How can a nanobody grip a small helical surface where greasy side chains lie among charged ones? It has to cover the former without stranding the latter away from water or a partner. The target here is the PTS-dependent dihydroxyacetone kinase operon regulator, a sigma-54 dependent transcriptional regulator from Enterobacteriaceae. All structures and binding effects below are computed, not measured.

Target sequence: MIYLNICFTEQATDDVSATRLSTSLSFAEVEKEAIINAAQVTGGRIQEMSALLGIGRTTLWRKMKQHGIDAGQFKRRV

Starting nanobody: QVQLQESGGGLVQAGESLRLSCAASGGTARIFRQGWFRQAPGKEREFVASIEVADGETYAMDFVKGRFTISRDNSKNTLYLQMNSLKPEDTAVYYCAALARYYSGGRDRVPMYWGQGTQVTVSS

The predicted pose of the binder on its target:
Amino acid sequence: MIYLNICFTEQATDDVSATRLSTSLSFAEVEKEAIINAAQVTGGRIQEMSALLGIGRTTLWRKMKQHGIDAGQFKRRV
Amino acid sequence: QVQLQESGGGLVQAGESLRLSCAASGGTARIFRQGWFRQAPGKEREFVASIEVADGETYAMDFVKGRFTISRDNSKNTLYLQMNSLKPEDTAVYYCAALARYYSGGRDRVPMYWGQGTQVTVSS
């Protein structure tokens, strides 16, 4: 059962999963989801999003435009 | 499945210090960024500080700059928040959070995980 060991090795092991994610990642998909999650938990506040993601505010603004993300959609209503 | 457990909260006097810990378990190699949030009674949850796991670079909000220090022991998968010169306005539940990469069904995901929170109370 050689292929069964290979399949189990590829499933959900910490080191193998990190390697597999690195080789199969769509950079745009990962980036967009990280920005959306940051916006959700910060209420779309750009300074907090920038600090959470570890990127500059200008860079964050540019990436949001590239991905079509509007921070206003995440603001909490009073 | 990443699991986060905070500890180190408590009741202290203004001007004193506390150190919060957040132990991570379950799929910890997927974590690439961690941070602290806090929520005071009747207020919105707010971001405090974050750290990049790979290089240890930190970011902190101005309202805690110079007083709070975020750090991580990568060998123990444990996140810390050293809180100095505490003020009554720092009273809140403090939450540990983690951003992780997860691959399943041929799709990349970036889930965010949370601890249950630890209470910090600063009396004057």

Residues are numbered sequentially along each chain, without an antibody numbering scheme. In the starting model, the binder's framework residues Phe37, Phe47 and Trp114 cover a patch formed by target Val41, Ala51 and Leu52, while CDR3 lies along the target helix from Val30 to Asn37. Every swap is made in the binder, and each design is built on and compared with the running best.

True or false: Met112→Phe, in CDR3, weakens binding.

Prediction: True, it becomes weaker. The methionine rests on target Val41 and Leu52. The ring keeps both and adds Asn37, but the binder shifts position. A rigid ring may be harder to seat in this setting than a flexible chain, though the contacts alone do not explain the loss.

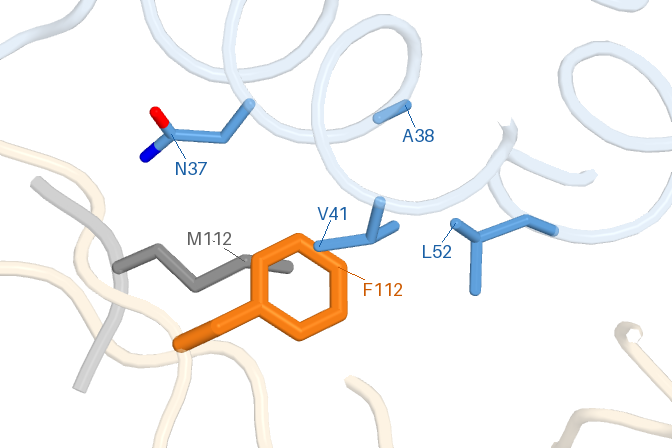
Met112→Phe near target Asn37, Val41 and Leu52, with the old side chain gray, the new one orange and target residues blue. Here and below, any dashes link polar atoms that lie close in one sampled model; a bond that most other predictions lack is treated as absent in the text.

Claim: the CDR3 variant Leu99→Met and the running best bind about equally. True or false?

Prediction: True, about equally. Leucine only grazes target Leu53, whereas methionine lies against Leu53 and Ala38. The binder resettles, and its Met112 trades target Leu52 for Asn37, so gain and loss may cancel. The starting design stays.

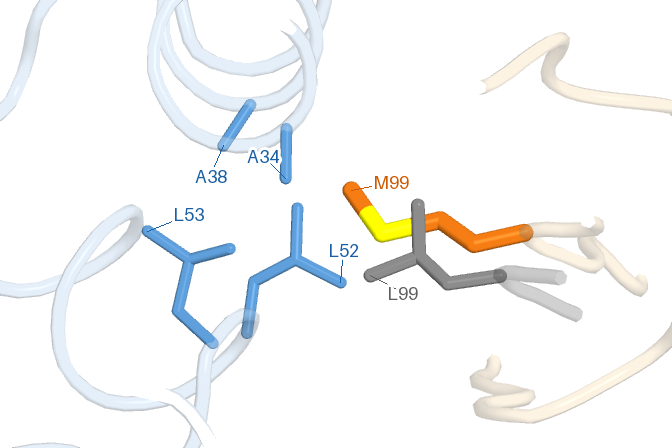
Leu99→Met near target Ala38, Leu52 and Leu53.

Is Arg101→Leu, in CDR3, a gain-of-affinity swap?

Prediction: Yes, affinity improves. Arginine brushes target Val30, and leucine lightly meets Tyr3, Leu21 and Val30, largely nonpolar company that plausibly suits it better than a charge. Elsewhere, binder Arg107 gains a salt bridge to target Glu33 and binder Arg33 a hydrogen bond to the target's Ala51 backbone, although binder Ser50 comes off Leu52. This becomes the running best.

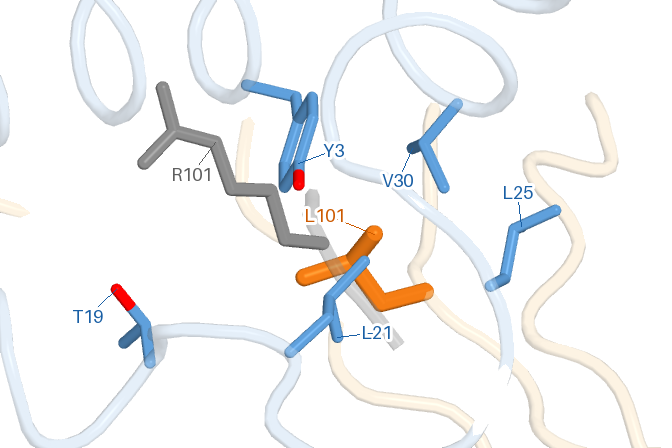
Arg101→Leu near target Tyr3, Leu21 and Val30.

True or false: Ala54→Phe in CDR2, together with Met112→Phe, weakens binding.

Prediction: True, it becomes far weaker. Beforehand, binder Ala54 has no lasting contact and Met112 covers target Val41 and Leu52. With both rings added, no reliable complex emerges, so there are no new contacts to explain the loss.

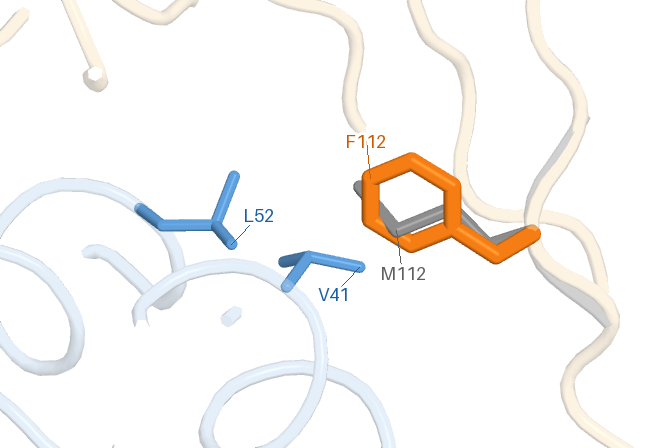
Met112→Phe near target Val41 and Leu52, with the variant overlaid on the earlier design's pose.

Claim: the CDR3 variant Asp108→Phe and the running best bind about equally. True or false?

Prediction: False; the variant binds far worse. Aspartate skims target Thr23, Val30 and Glu33, while phenylalanine nestles among Ile6, Phe8, Leu21, Ser26 and Val30. That looks like a good hydrophobic match, and the contacts do not account for the result. More packing need not mean a better design.

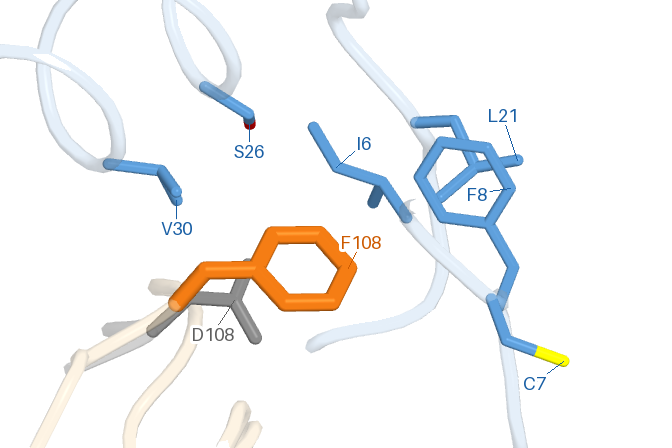
Asp108→Phe near target Ile6, Phe8, Leu21 and Val30, with the old binder overlaid on the new pose.

Do Leu101→Asp and Pro111→Gly, both in CDR3, raise affinity?

Prediction: No, they reduce it sharply. The leucine lies lightly against target Tyr3, Leu21 and Val30, and the proline just reaches Asn37. The variant cannot be placed with confidence. Returning a charge to the nonpolar surroundings of binder position 101 is a plausible cause, but the swaps are not separated.

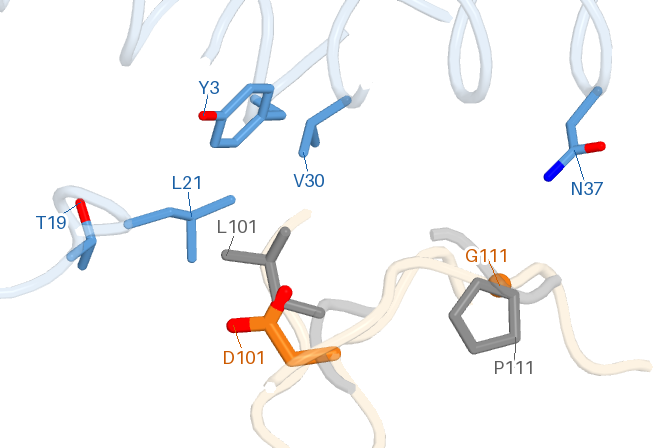
Leu101→Asp and Pro111→Gly near target Leu21, Val30 and Asn37, with the variant overlaid on the earlier design's pose.

True or false: Glu52→Asp in CDR2 with Val110→Ile in CDR3 weakens binding.

Prediction: True, and by a wide margin. The shorter acid loses a faint contact with target Asn5. Isoleucine keeps valine's backbone hydrogen bonds to target Glu33 and Asn37 and its packing on Val30 and Ala34, but no longer presses on Glu33. Binder Arg107 also loses its salt bridge to that glutamate. The fit against this helix may be too close for an extra carbon, though either swap could be responsible.

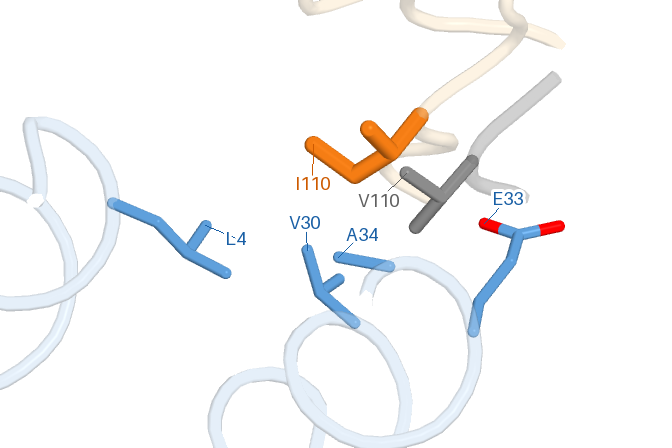
Val110→Ile near target Val30, Glu33 and Ala34.

Claim: a design with Phe32→Trp in CDR1, plus Leu99→Glu and Asp108→Asn in CDR3, binds about as well as the running best. True or false?

Prediction: False; it binds far worse. In the running best, binder Phe32 leans on target Met1 and Tyr3, Leu99 grazes Leu53, and Asp108 skims Thr23, Val30 and Glu33. The variant has no dependable binding position. A carboxylate beside target Leu53 could be costly, but it is only one of the suspects.

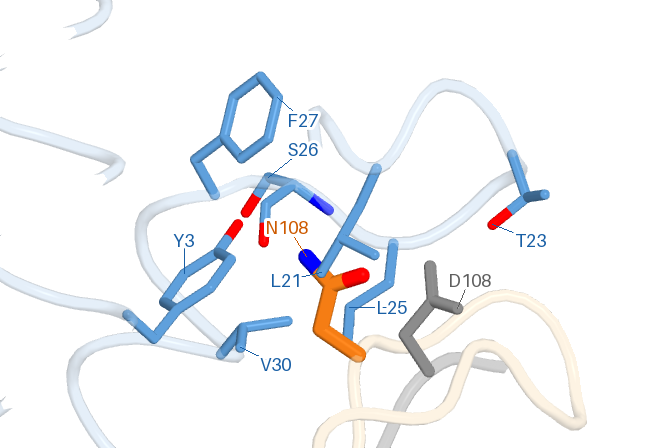
Asp108→Asn near target Thr23, Ser26 and Val30, with the variant overlaid on the earlier design's pose.

Do Ile51→Phe and Tyr59→His in CDR2, with Tyr103→Ser in CDR3, raise affinity?

Prediction: No, they reduce it. Binder position 51 makes no steady contact either way. Histidine still lies on target Ala51 and Gly54 but lacks tyrosine's hydrogen bond to the Gly54 backbone, and serine gives up a slight touch on target Thr23. The binder shifts, and its Arg107 parts from target Glu33. No single swap can be blamed.

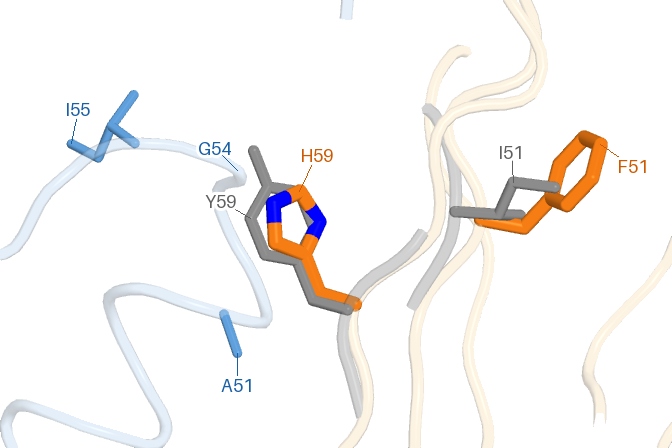
Tyr59→His and Ile51→Phe, shown with target Ala51, Gly54 and Ile55.

True or false: Tyr59→Ser together with Met112→Phe weakens binding.

Prediction: False, it becomes stronger. Serine keeps target Ala51 but lets go of Gly54, hydrogen bond included. Phenylalanine covers target Val41 and Leu52, as methionine does. Since this ring hurts in the starting design, its effect seems to depend on context. Perhaps the smaller residue at binder position 59, or the Leu101 already present, lets it settle. The pair joins the running best.

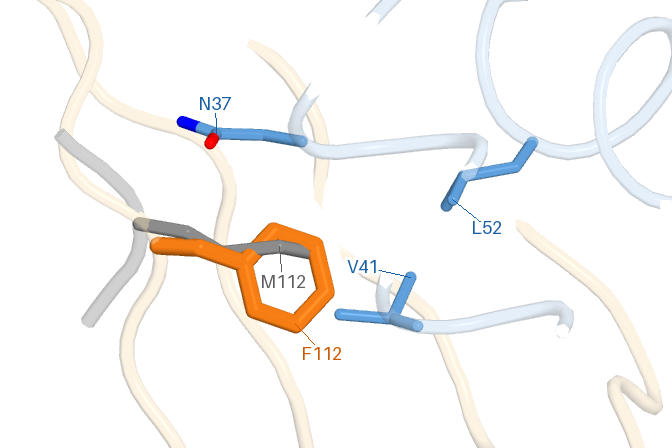
Met112→Phe near target Asn37, Val41 and Leu52.

Claim: a design with Glu52→Tyr in CDR2, plus Arg109→His and Phe112→Tyr in CDR3, binds about as well as the running best. True or false?

Prediction: False; it binds far worse. Beforehand, binder Glu52 brushes target Asn5, Arg109 forms a salt bridge with Glu33, and Phe112 sits on Val41 and Leu52. No convincing complex is found afterward. Mostly neutral histidine is a poor stand-in for arginine, and tyrosine brings a hydroxyl to a greasy patch, so either might contribute.

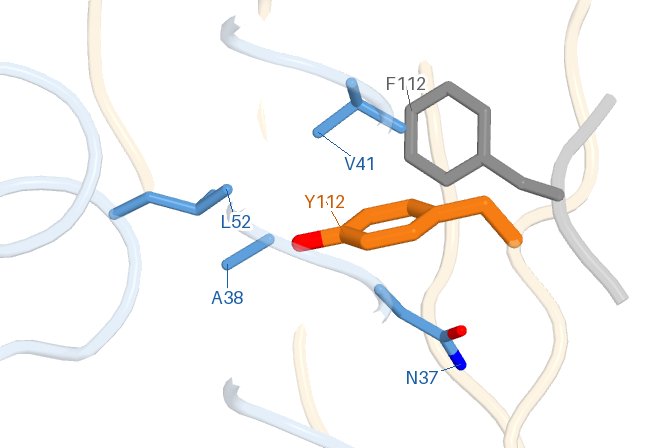
Phe112→Tyr near target Asn37, Val41 and Leu52.

Is Tyr103→Gly, in CDR3, a gain-of-affinity swap?

Prediction: No, it reduces affinity. In the running best, this tyrosine lies against target Arg20 and hydrogen-bonds to it, and glycine replaces neither interaction. Binder Ser50 regains target Leu52, but the bridge from binder Arg107 to target Glu33 disappears, as does the backbone hydrogen bond between binder Arg45 and target Arg45. The tyrosine may help steady the loop.

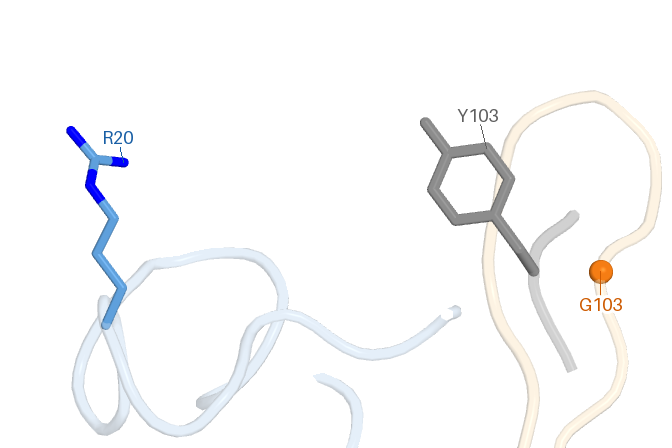
Tyr103→Gly near target Arg20.

True or false: Glu52→Asn and Ala54→Phe in CDR2, with Pro111→Gly in CDR3, weaken binding.

Prediction: False, it becomes stronger. Asparagine drops the faint contact with target Asn5, phenylalanine grazes Leu4 where alanine rests on Tyr3, and glycine brushes Asn37 just as proline does. The gain may therefore be indirect. Binder Ser50 now packs against target Leu52 and hydrogen-bonds to its backbone, and binder Arg109 lies against target Glu33. Binder Arg33 does lose its bond to target Ala51, and Tyr103 its packing on Arg20. All three swaps are carried forward, with the credit undivided.

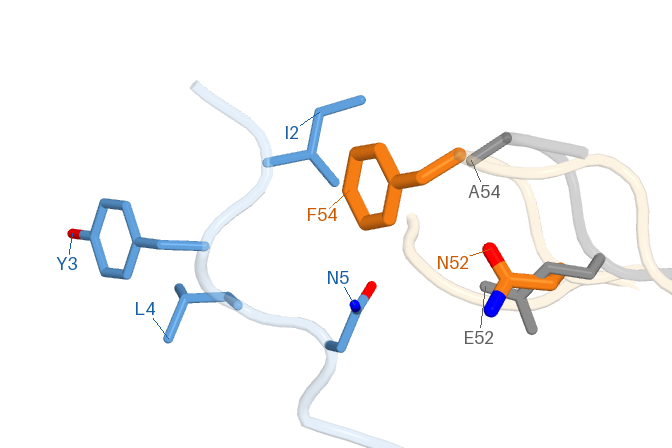
Ala54→Phe and Glu52→Asn near target Tyr3, Leu4 and Asn5.

Claim: the CDR1 variant Phe32→Ile and the running best bind about equally. True or false?

Prediction: False; the variant binds worse. A slight contact with target Ala34 gives way to an equally slight one with Leu4, which explains little. The ring may matter for the shape of the binder's own loop.

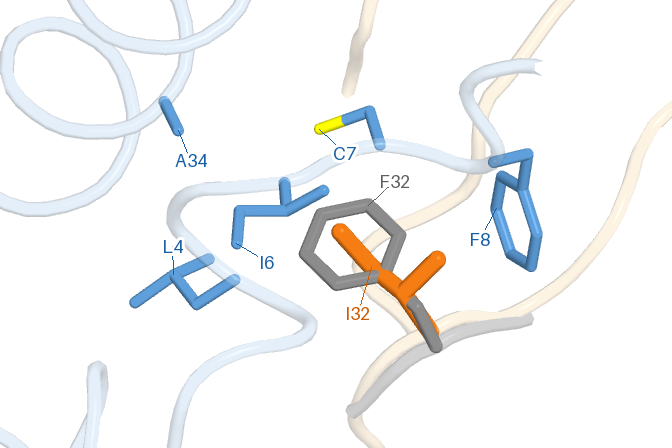
Phe32→Ile near target Leu4, Ile6 and Ala34.

Do Ser50→Trp in CDR2 and Phe112→Ser in CDR3 raise affinity?

Prediction: No, they reduce it greatly. Binder Ser50 hydrogen-bonds to the backbone of target Ala51 and Leu52, and Phe112 covers Asn37, Val41 and Leu52. The variant finds no trustworthy fit. Tryptophan probably crowds a tight polar spot while serine uncovers a hydrophobic one, though their shares are unknown.

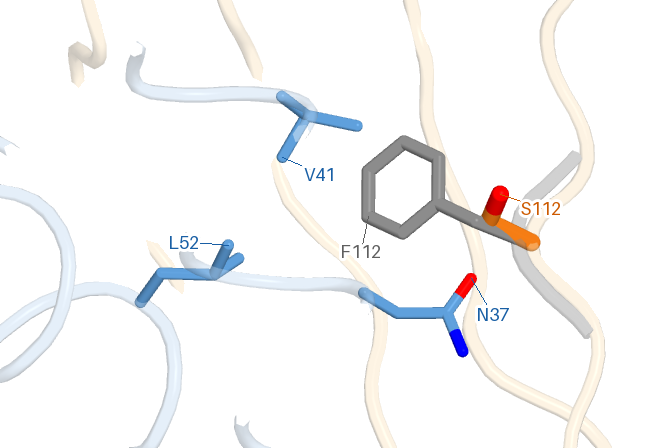
Phe112→Ser near target Asn37, Val41 and Leu52, with the variant overlaid on the earlier design's pose.

True or false: Phe32→Tyr in CDR1 with Phe54→Ala in CDR2 weakens binding.

Prediction: True, it becomes weaker. Tyrosine settles on target Ile6 in place of a light touch on Ala34, and alanine loses the ring's slight contact with Leu4. Binder Glu44 even gains a salt bridge to target Arg76. These contacts do not explain the decline or say which swap causes it.

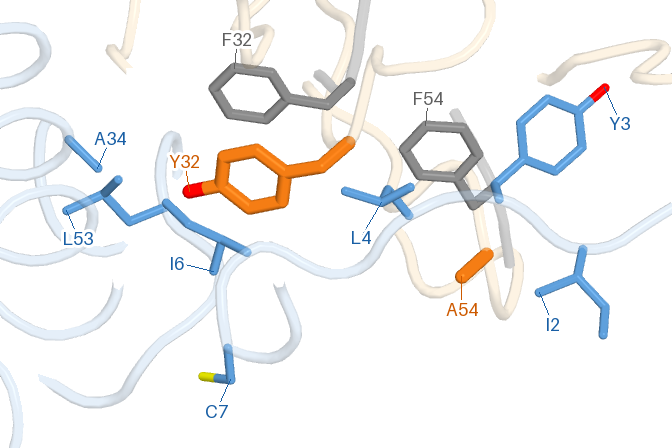
Phe32→Tyr and Phe54→Ala near target Leu4, Ile6 and Ala34.

Claim: the CDR2 variant Ser50→Glu and the running best bind about equally. True or false?

Prediction: False; the variant binds far worse. Serine fits against target Leu52 and bonds to the backbone there and at Ala51, whereas the glutamate variant yields no reliable complex. A helix end like this one exposes carbonyl oxygens, which welcome a small hydroxyl but would probably repel a larger, negatively charged group.

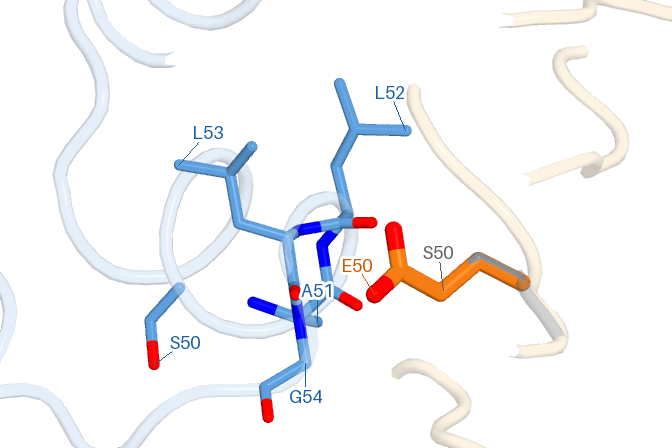
Ser50→Glu near target Ala51, Leu52 and Leu53, with the variant overlaid on the earlier design's pose.

The best design overall carries Glu52→Asn, Ala54→Phe, Tyr59→Ser, Arg101→Leu, Pro111→Gly and Met112→Phe. It is predicted to bind far better than the starting nanobody, and its interface is modelled with confidence.

Final nanobody: QVQLQESGGGLVQAGESLRLSCAASGGTARIFRQGWFRQAPGKEREFVASINVFDGETSAMDFVKGRFTISRDNSKNTLYLQMNSLKPEDTAVYYCAALALYYSGGRDRVGFYWGQGTQVTVSS

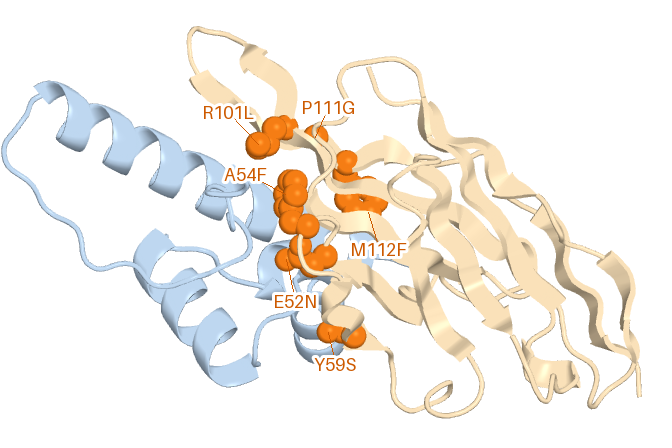
The final complex, with the target pale blue, the binder pale orange and the side chains that differ from the start as orange spheres.

What does this target want from a binder? The predictions favor hydrophobic cover over target Val41, Ala51 and Leu52, supplied by binder Phe37, Phe47, Trp114 and Phe112, the last only in a suitable context. They favor hydrogen-bond donors facing the backbone of target Ala51 and Leu52, with binder Arg33 reaching Leu52 and a small Ser50 reaching both. Along the target helix, binder Val110 fits against Val30, Glu33 and Ala34, while Arg107 pairs with Glu29 and Glu33, and Arg109 with Glu33. At the edge, binder Glu44 pairs with target Arg45, and binder Met61 rests on target Gln47 and Glu48. The predictions also favor leucine over arginine at binder position 101, and keeping Phe32 and Tyr103.

They argue against an acid at binder position 50 and phenylalanine at 108. Less firmly, since these swaps come in groups, they disfavor acids at 99 and 101, bulk at 50 and 110, polar groups at 112 and the loss of Arg109. Added contacts alone are a poor guide, and a swap that loses in one design can be part of a predicted gain in another.